# Tuning a minibinder against a Ferrimonas N-acetyltransferase

An arginine in a C-terminal tail stood out at this binding site, ringed by acidic, polar and nonpolar side chains from the starting binder. It belonged to the target, a RimJ/RimL family protein N-acetyltransferase from Ferrimonas. The binder was a 64-residue miniprotein with three helices.

Target sequence: MILDTERLRIRKLTVDDAPFYLTLLNQQSFIDGIHDKGVRTLEEAQDHLRQGPIASYQDHGFGMYHLSLKSNGTPVGIAGLIQRDGLDYPDIGYAITDTYFGLGLATEACEAIMIYGQQALGLGTILGVVSEDNLASRRILDKLGLESQGSIELTPGEELLLYQPKMPSKRPR

Starting binder sequence: HLLTDEEQDYILKRFKKIFGFWPAQEEFQEILDAAEANPPKTDEELDALLREERRLYIAKIRAQ

Predicted structure:
């Protein structure tokens, strides 16, 4: 466990999470909103966990984390920090199980992870990247205190909006 | 001593230079409070103030 929120327990993913991870990655909302990862079998999910989030914990001290309800232990999604090729700073990401949409769980998890990354891990800047038409994720990034800073191309032919931390407001004079 | 708009800009830019990111809104207000109460006279004094206020802010957030 890395932290608790009001409703969520946040911990590192392990290979034993592969059944949940496989289901989440193949959920239509994940494919439509993020990307089809092409992961279809339990063994492929285990390999993806090893090469992605688990390797990221070793390489960076952070990665995507498992989210579960504190009330009953039900897994509800993933959220965390990603170091991507082509970006100088990590970005915040999340995916929530369809049945738990609209409950503010993504925002709750990401707010806690932003604080954790800045304060416990000493990360300077945390970014956001999102497709222009993903309005729900853009609203979450706004709530996290990030603002759009134009577009970038991380994959050829695909533009994403780049979000950076807002400069604070000055005292009026 | 009340900080001018230009002095606040200078403080923000100095914080960004030292730490690599902007301070949170609440953190910035605490920095301004400290600077108005005991105005730094040099960049060295300002840097020391910023480092101390950063330390205090992190400690407060961790205690929550």
């Amino acid at each position: 466990m890395i932290l608790d929120t009001e409703r969520l327990r946040i911990r590192k993913l392990t290979v034993d999470d592969a059944p949940f991870y496989l289901t989440l990655l193949n959920q239509q909302s994940f494919i439509d909103g993020i990307h089809d990862k092409g992961v279809r079998t339990l063994e492929e999910a285990q390999d993806h966990l090893r090469q992605g989030p688990i390797a990221s914990y070793q390489d960076h001290g952070f990665g995507m984390y498992h989210l579960s309800l504190k009330s009953n232990g039900t897994p509800v999604g993933i959220a965390g920090l990603i170091q991507r090729d082509g970006l100088d700073y990590p970005d915040i990401g999340y995916a929530i199980t369809d049945t738990y949409f609209g409950l503010g769980l993504a925002t709750e998890a990401c707010e806690a992870i932003m604080i954790y990354g800045q304060q416990a891990l000493g990360l300077g800047t945390i970014l956001g990247v999102v497709s222009e038409d993903n309005l729900a994720s853009r609203r979450i990034l706004d709530k996290l205190g990030l603002e759009s800073q134009g577009s970038i191309e991380l994959t050829p032919g695909e533009e994403l909006l780049l979000y950076q931390p807002k400069m604070p407001s000055k005292r009026p004079r | 001593h009340l900080l001018t708009d230009e002095e606040q800009d200078y403080i923000l830019k100095r914080f960004k230079k030292i730490f690599g990111f902007w301070p949170a809104q609440e953190e910035f207000q605490e920095i301004l409070d400290a600077a108005e109460a005991n105005p730094p006279k040099t960049d060295e004094e300002l840097d020391a103030l910023l480092r101390e206020e950063r330390r205090l802010y992190i400690a407060k957030i961790r205690a929550q």

Each round applied one or two substitutions to the baseline, meaning the best design so far. All structures and outcomes described here were predicted by computation, and none was checked in the laboratory.

## Round 1: L12H+L32R

The pair L12H+L32R gave a predicted loss against the starting design. In the binder, Leu12 of helix 1 had rested against the target's Met167 and Pro168, while Leu32 of helix 2 lay along Arg171. The variant could not be placed reliably on the target. Trading leucines for polar side chains may have spoiled nonpolar contact with the tail, though neither substitution could be blamed individually.

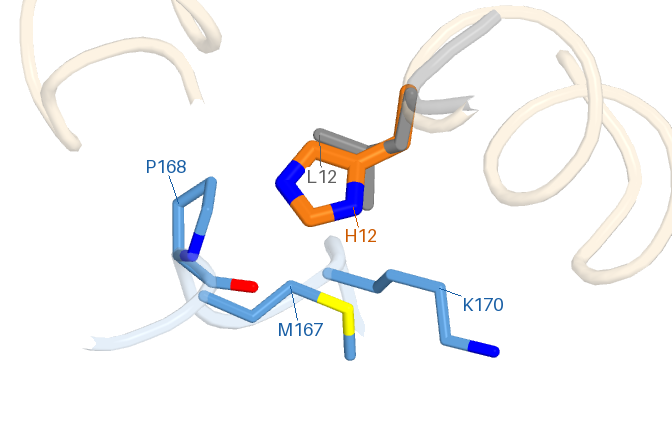
L12H overlaid on the earlier pose near target Met167, Pro168 and Lys170, with the old side chain gray, the new one orange and target residues blue. In every panel, a dashed line is a polar contact in that particular model; a bond that most other predictions lack is treated as absent in the text.

## Round 2: L32K+Y57R

A predicted loss also followed L32K+Y57R. Binder Leu32 had leaned on target Arg171, whereas Tyr57 in helix 3 had no consistent partner. The variant's binding geometry was uncertain. Both replacements of Leu32 put a positive charge beside Arg171, so repulsion was a plausible cause, but neither was tested alone.

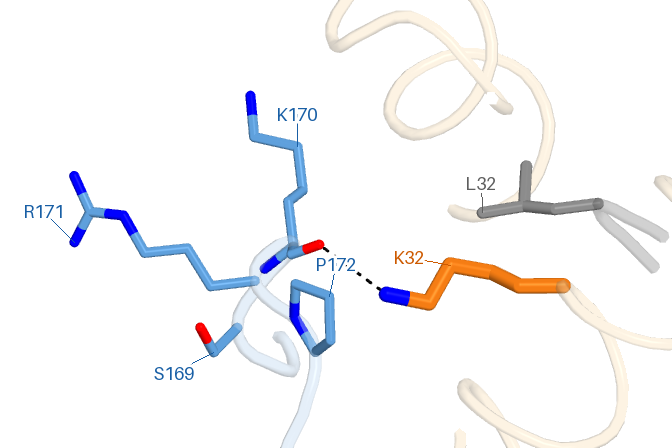
L32K beside target Ser169, Lys170, Arg171 and Pro172.

## Round 3: D33W

On its own, D33W produced a predicted loss. Asp33 in binder helix 2 had formed a salt bridge, a close pairing of opposite charges, with target Arg171. No dependable placement emerged for the tryptophan variant. An aromatic ring can stack against arginine, but here it apparently could not stand in for the acid.

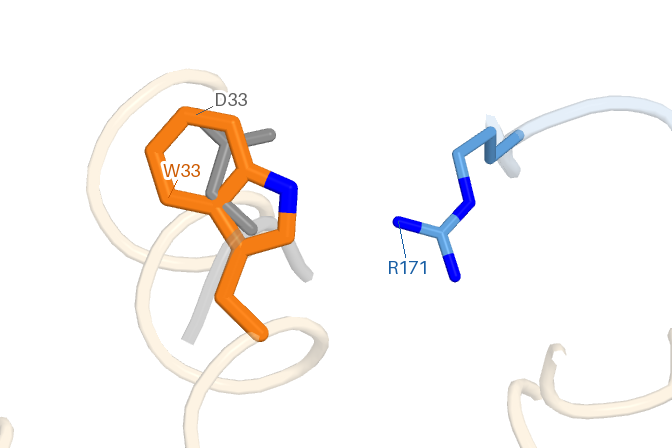
D33W next to target Arg171.

## Round 4: K16R

K16R left the prediction essentially unchanged and was not kept. Lys16 in binder helix 1 had no lasting contact with the target, so the swap preserved its charge and had little to disrupt. Where the arginine would sit remained unclear.

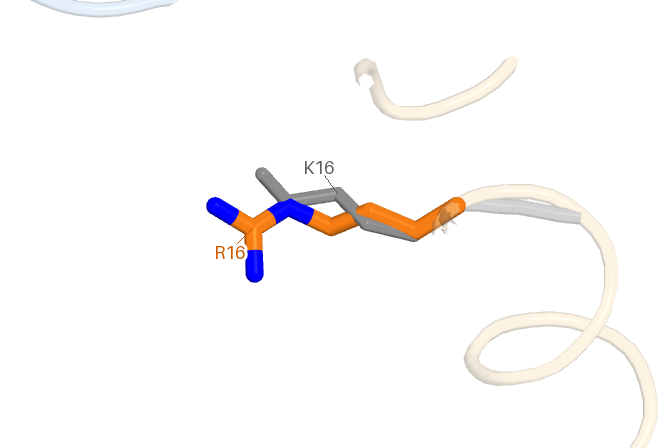
K16R overlaid on the earlier pose, with no target residue near enough to draw.

## Round 5: D5E+W22F

Neither a gain nor a loss was predicted for D5E+W22F, and the baseline stood. Asp5 in binder helix 1 had made a salt bridge with target Lys170, while the longer Glu5 only grazed Lys170 and Arg173. In the binder loop after that helix, Phe22 covered target Met167 and Pro168 as Trp22 had. This suggested that a smaller aromatic ring could serve there.

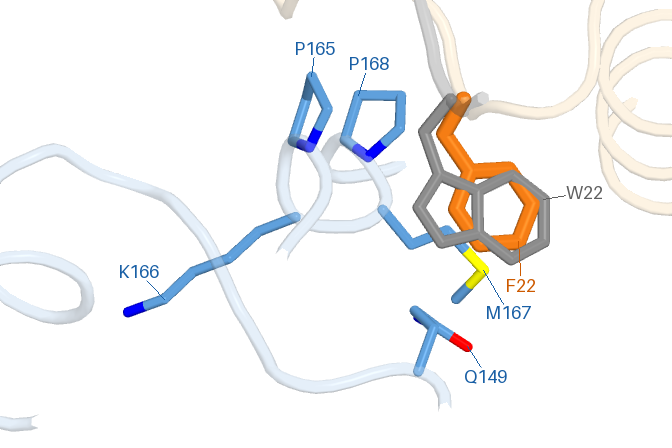
W22F near target Met167 and Pro168, with the old binder overlaid on the new pose.

## Round 6: Q29K+I61V

Q29K+I61V came out about level with the baseline and was set aside. Gln29 in binder helix 2 had hydrogen-bonded to target Arg171 through both backbone and side chain. Lys29 kept only the backbone bond and brought a like charge close. In helix 3, Val61 lost the faint contact of Ile61 with target Gln119, and binder Leu2 and Glu36 let go of target Arg173. The contacts did not explain why this cost so little.

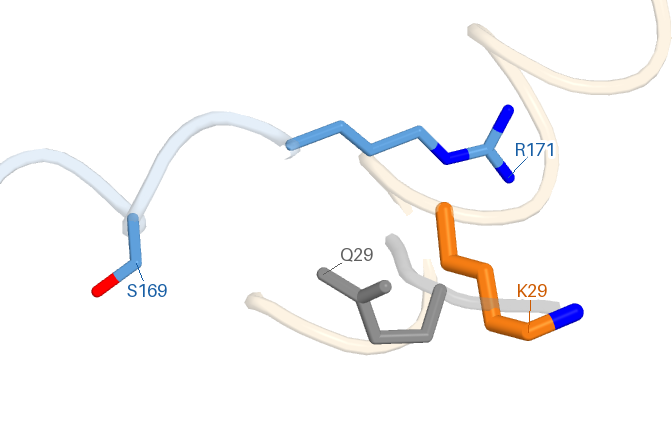
Q29K alongside target Ser169 and Arg171.

## Round 7: Q25Y+I61Y

With Q25Y+I61Y, the prediction was again neutral and the baseline stayed. Gln25 in binder helix 2 had touched target Pro168 and Ser169 and hydrogen-bonded to the Ser169 backbone, while Ile61 skimmed Gln119. The modelled complex was too uncertain to show whether the tyrosines replaced those contacts.

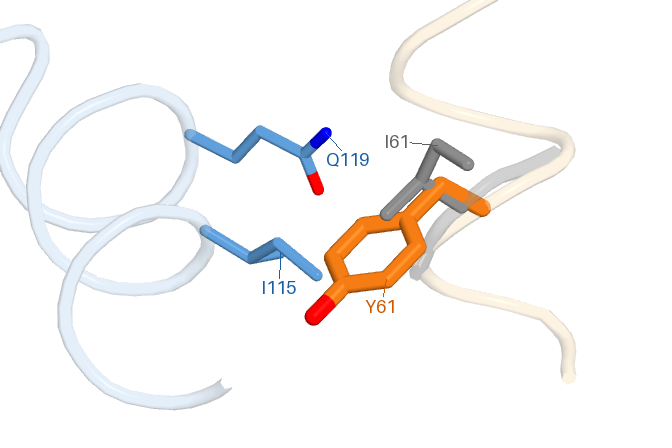
I61Y overlaid on the earlier pose near target Ile115 and Gln119.

## Round 8: R62Y

R62Y made no appreciable predicted difference and was dropped. Arg62 in binder helix 3 had donated a hydrogen bond to the backbone of target Gln119, whereas Tyr62 merely brushed Ile115 and Gln119. That bond probably contributed little.

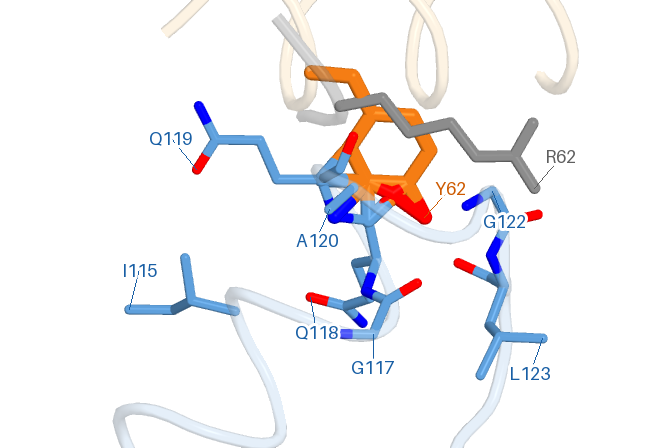
R62Y near target Ile115 and Gln119, with the old binder overlaid on the new pose.

## Round 9: L12F

The single substitution L12F led to a predicted loss. Binder Leu12 had fitted against target Met167 and Pro168, and the phenylalanine variant settled into no trustworthy arrangement. Being nonpolar was evidently not enough. Together with the histidine in round 1, this hinted that the space suited a branched aliphatic side chain better than a flat ring.

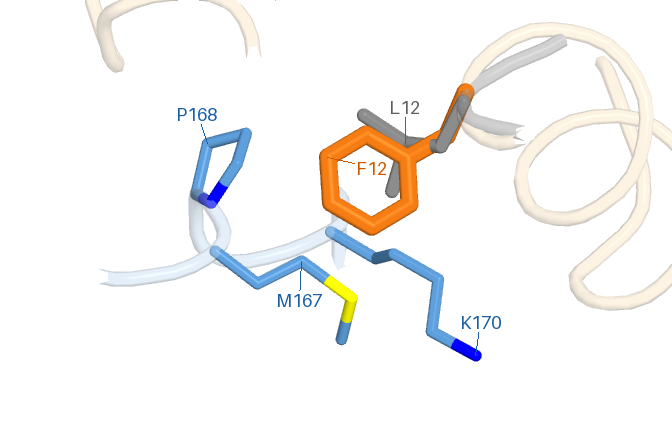
L12F overlaid on the earlier pose beside target Met167, Pro168 and Lys170.

## Round 10: F21L

F21L delivered a predicted gain and became the baseline. In the binder loop, Phe21 had lain against target Gly124. With leucine there, the binder shifted, and Leu21 nestled against target Tyr89 and the strand residues Leu162 and Gln164. Binder Ala24 now met target Gly124 and Thr125, and binder Glu27 hydrogen-bonded to Tyr89, although Glu36 lost its salt bridge to target Arg173. The smaller side chain seemed to let the binder settle more fully onto the target's folded body.

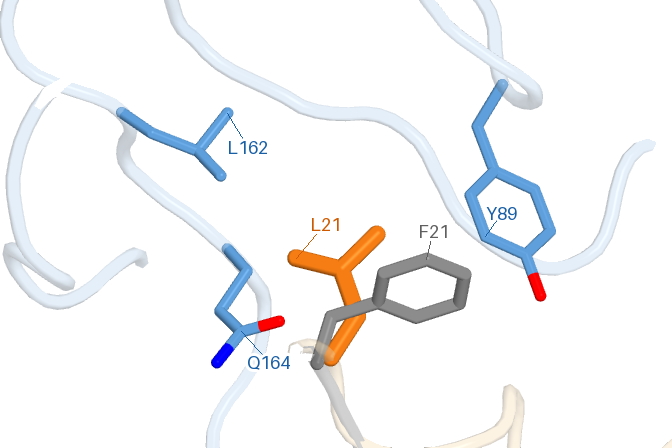
F21L among target Tyr89, Leu162 and Gln164, with the old binder overlaid on the new pose.

## Round 11: K13A+Q29N

Added to the F21L baseline, K13A+Q29N was predicted to be neutral and was not retained. Binder position 13, in helix 1, made no stable target contact before or after. Asn29 kept the backbone hydrogen bond to target Arg171 but lacked the side-chain bond of Gln29. Elsewhere, binder Ala24 left target Thr125, and binder Tyr57 lost a hydrogen bond to the Gly124 backbone, with no evident net cost.

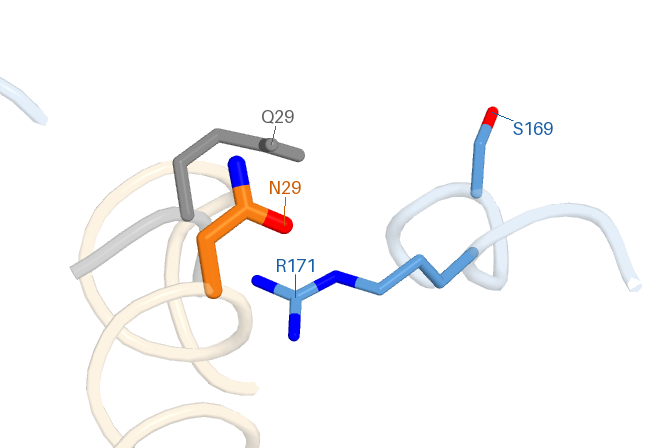
Q29N near target Ser169 and Arg171.

## Round 12: Q8S

Q8S registered a predicted loss. Gln8 in binder helix 1 had stretched along target Lys170 and Arg171 and hydrogen-bonded to the Arg171 backbone. Serine was probably too short to do the same, although the variant's placement was too doubtful to confirm this.

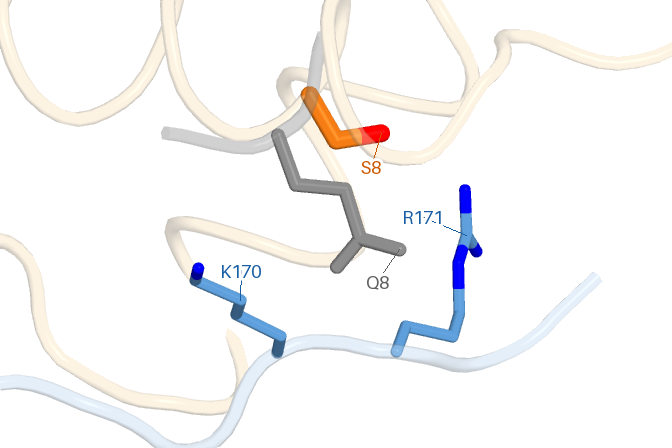
Q8S beside target Lys170 and Arg171.

## Round 13: R54H

A large predicted gain came from R54H, which joined F21L in the baseline. Arg54 in binder helix 3 had formed a salt bridge with target Asp88. His54 hydrogen-bonded to that aspartate instead and sat snugly against both Asp88 and Tyr89. Binder Leu21 also reached target Leu127, and Trp22 reached Gln164, while binder Ala24 and Ile61 parted from Thr125 and Tyr89, respectively.

The compact ring may have allowed a closer fit while still giving Asp88 a polar partner. An exposed salt bridge competes with water, so it can be worth less than a hydrogen bond supported by packing.

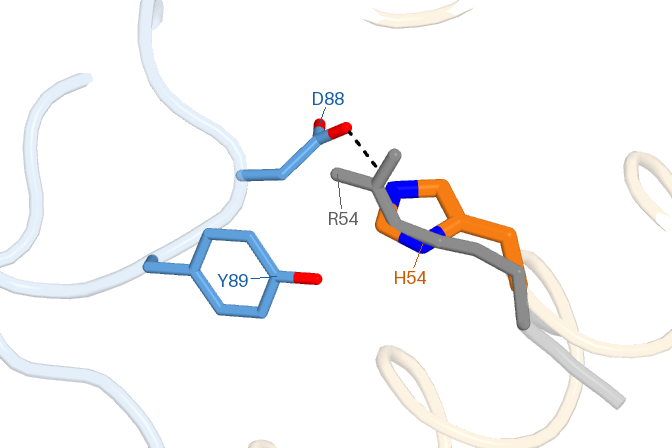
R54H next to target Asp88 and Tyr89.

## Round 14: W22M

W22M caused a large predicted loss. Like Trp22, binder Met22 touched target Gln164, Met167 and Pro168 and bonded through its backbone to Gln164. Binder Leu21 lost contact with Gln164, while Phe28 picked up target Ser169. These modest differences hardly explained the outcome. Since phenylalanine had been tolerated in round 5, albeit in a pair and on an earlier baseline, the position may have needed a rigid aromatic face.

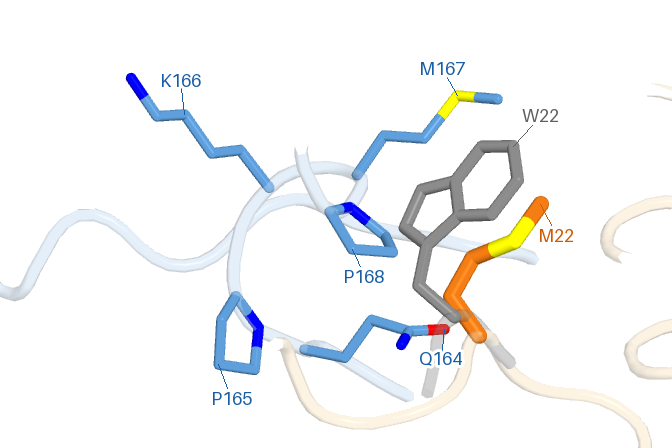
W22M along target Gln164, Pro165, Lys166, Met167 and Pro168.

## Round 15: F28S

For F28S, the predicted loss was also large. Phe28 in binder helix 2 had spanned target Pro168 and Lys170, but Ser28 reached only Pro168. Binder Leu12 lost its own contact with that proline, though Trp22 gained one with target Lys166. Aromatic rings pack well against proline, and removing this one likely hollowed out the nonpolar cradle holding the tail.

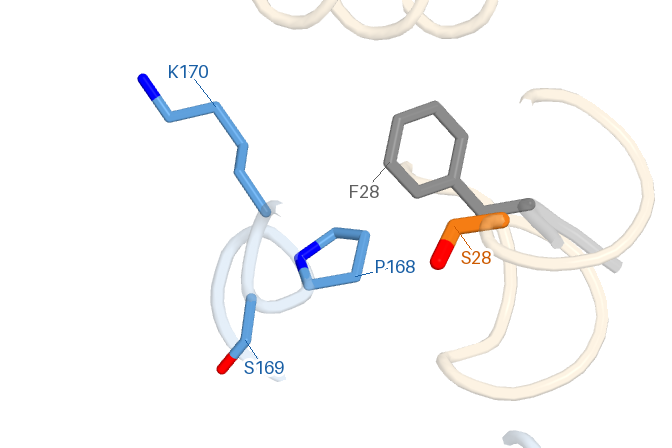
F28S beside target Pro168, Ser169 and Lys170.

## Round 16: Q29N+I61V

Combining Q29N+I61V yielded a predicted gain, and both substitutions entered the baseline. Binder Asn29 retained the backbone hydrogen bond to target Arg171 and gave up the side-chain one. Val61 lightly touched target Gly122 and Leu123, where Ile61 had lacked a steady partner.

These contacts offered no clear explanation, and neither substitution could take the credit alone. Each had appeared in a neutral pair before, so the benefit may have depended on their combination or on the altered baseline.

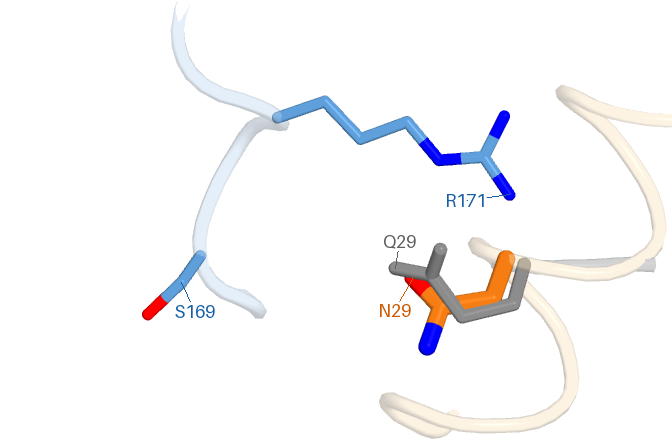
Q29N with target Ser169 and Arg171.

## Round 17: Q8F+Q64N

Q8F+Q64N resulted in a large predicted loss. Binder Phe8 still met target Lys170 but lost the packing and hydrogen bond that Gln8 had made with Arg171. Binder Asp9 and Leu12 also stopped packing against Lys170, and Gln25 traded packing for a new hydrogen bond at target Ser169. At the binder's C terminus, Gln64 had grazed target Leu121 and Gly122, and Asn64 grazed only Leu121. Position 8 was the likelier cause given round 12, but this pair did not isolate it.

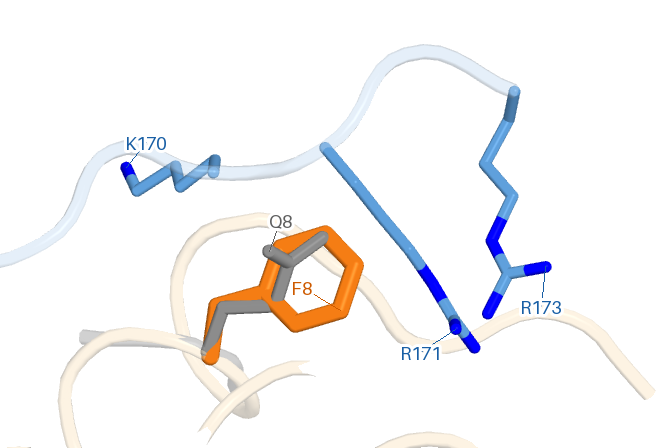
Q8F near target Lys170, Arg171 and Arg173.

## Round 18: I58N

The outcome of I58N was a large predicted loss. Ile58 in binder helix 3 had pressed against target Asp88 and Tyr89, which Asn58 scarcely reached. Binder Leu12 also lost contact with target Lys170, and binder Lys16 lost a hydrogen bond it had acquired with Gln149. The nonpolar isoleucine probably braced the helix against the tyrosine ring, helping to keep distant contacts aligned.

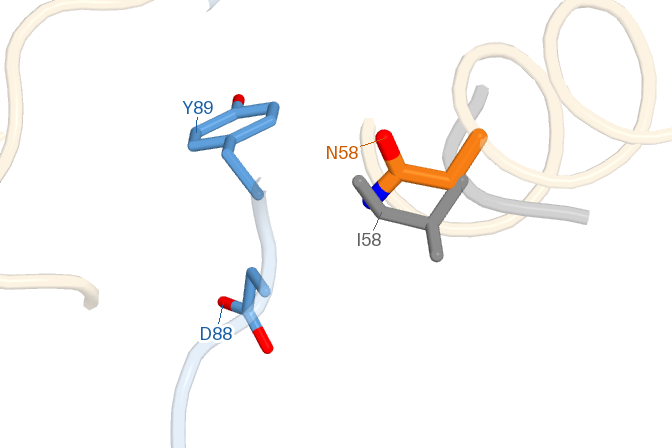
I58N beside target Asp88 and Tyr89.

## The resulting design

The best design was the baseline set in round 16, carrying F21L+Q29N+R54H+I61V. It showed a large predicted gain over the start, and its interface was modelled with confidence.

Final binder sequence: HLLTDEEQDYILKRFKKIFGLWPAQEEFNEILDAAEANPPKTDEELDALLREEHRLYIAKVRAQ

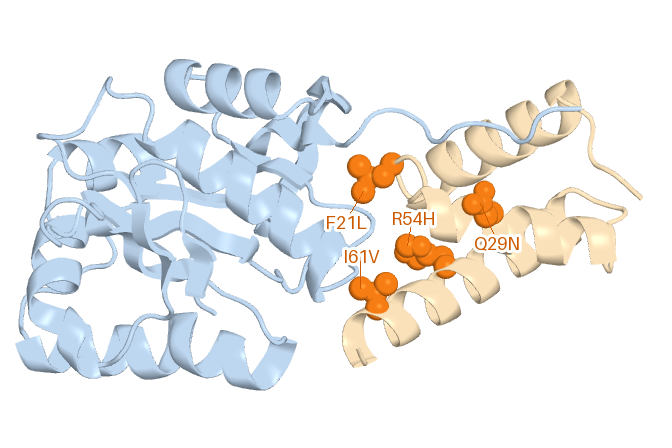
The whole final complex, with the target pale blue, the binder pale orange and side chains that differ from the start as orange spheres.

## What this target wanted from a binder

Along the target's tail, the predictions favored a nonpolar cradle for Met167 and Pro168, built from leucine at binder position 12 and aromatic rings at 22 and 28. Beside it, they favored Gln8 for reaching the backbone of target Arg171, with Leu32 and the acidic Asp33 engaging that same residue. Binder Asp5, Asp9 and Glu36 supplied further negative charge opposite Lys170 and Arg171.

On the target's folded body, the predictions favored moderately sized, close-fitting side chains around Tyr89: leucine at binder position 21, histidine at 54 to bond with Asp88, and isoleucine at 58. Binder Asn29 and Val61 were favored as a pair.

The changes to avoid, by the same predictions, were a ring at position 12, loss of the ring at 22 or 28, replacement of Gln8 or Asp33, and a small polar residue at 58. Positive charge at position 32 also looked unfavorable, although that evidence came only from paired substitutions.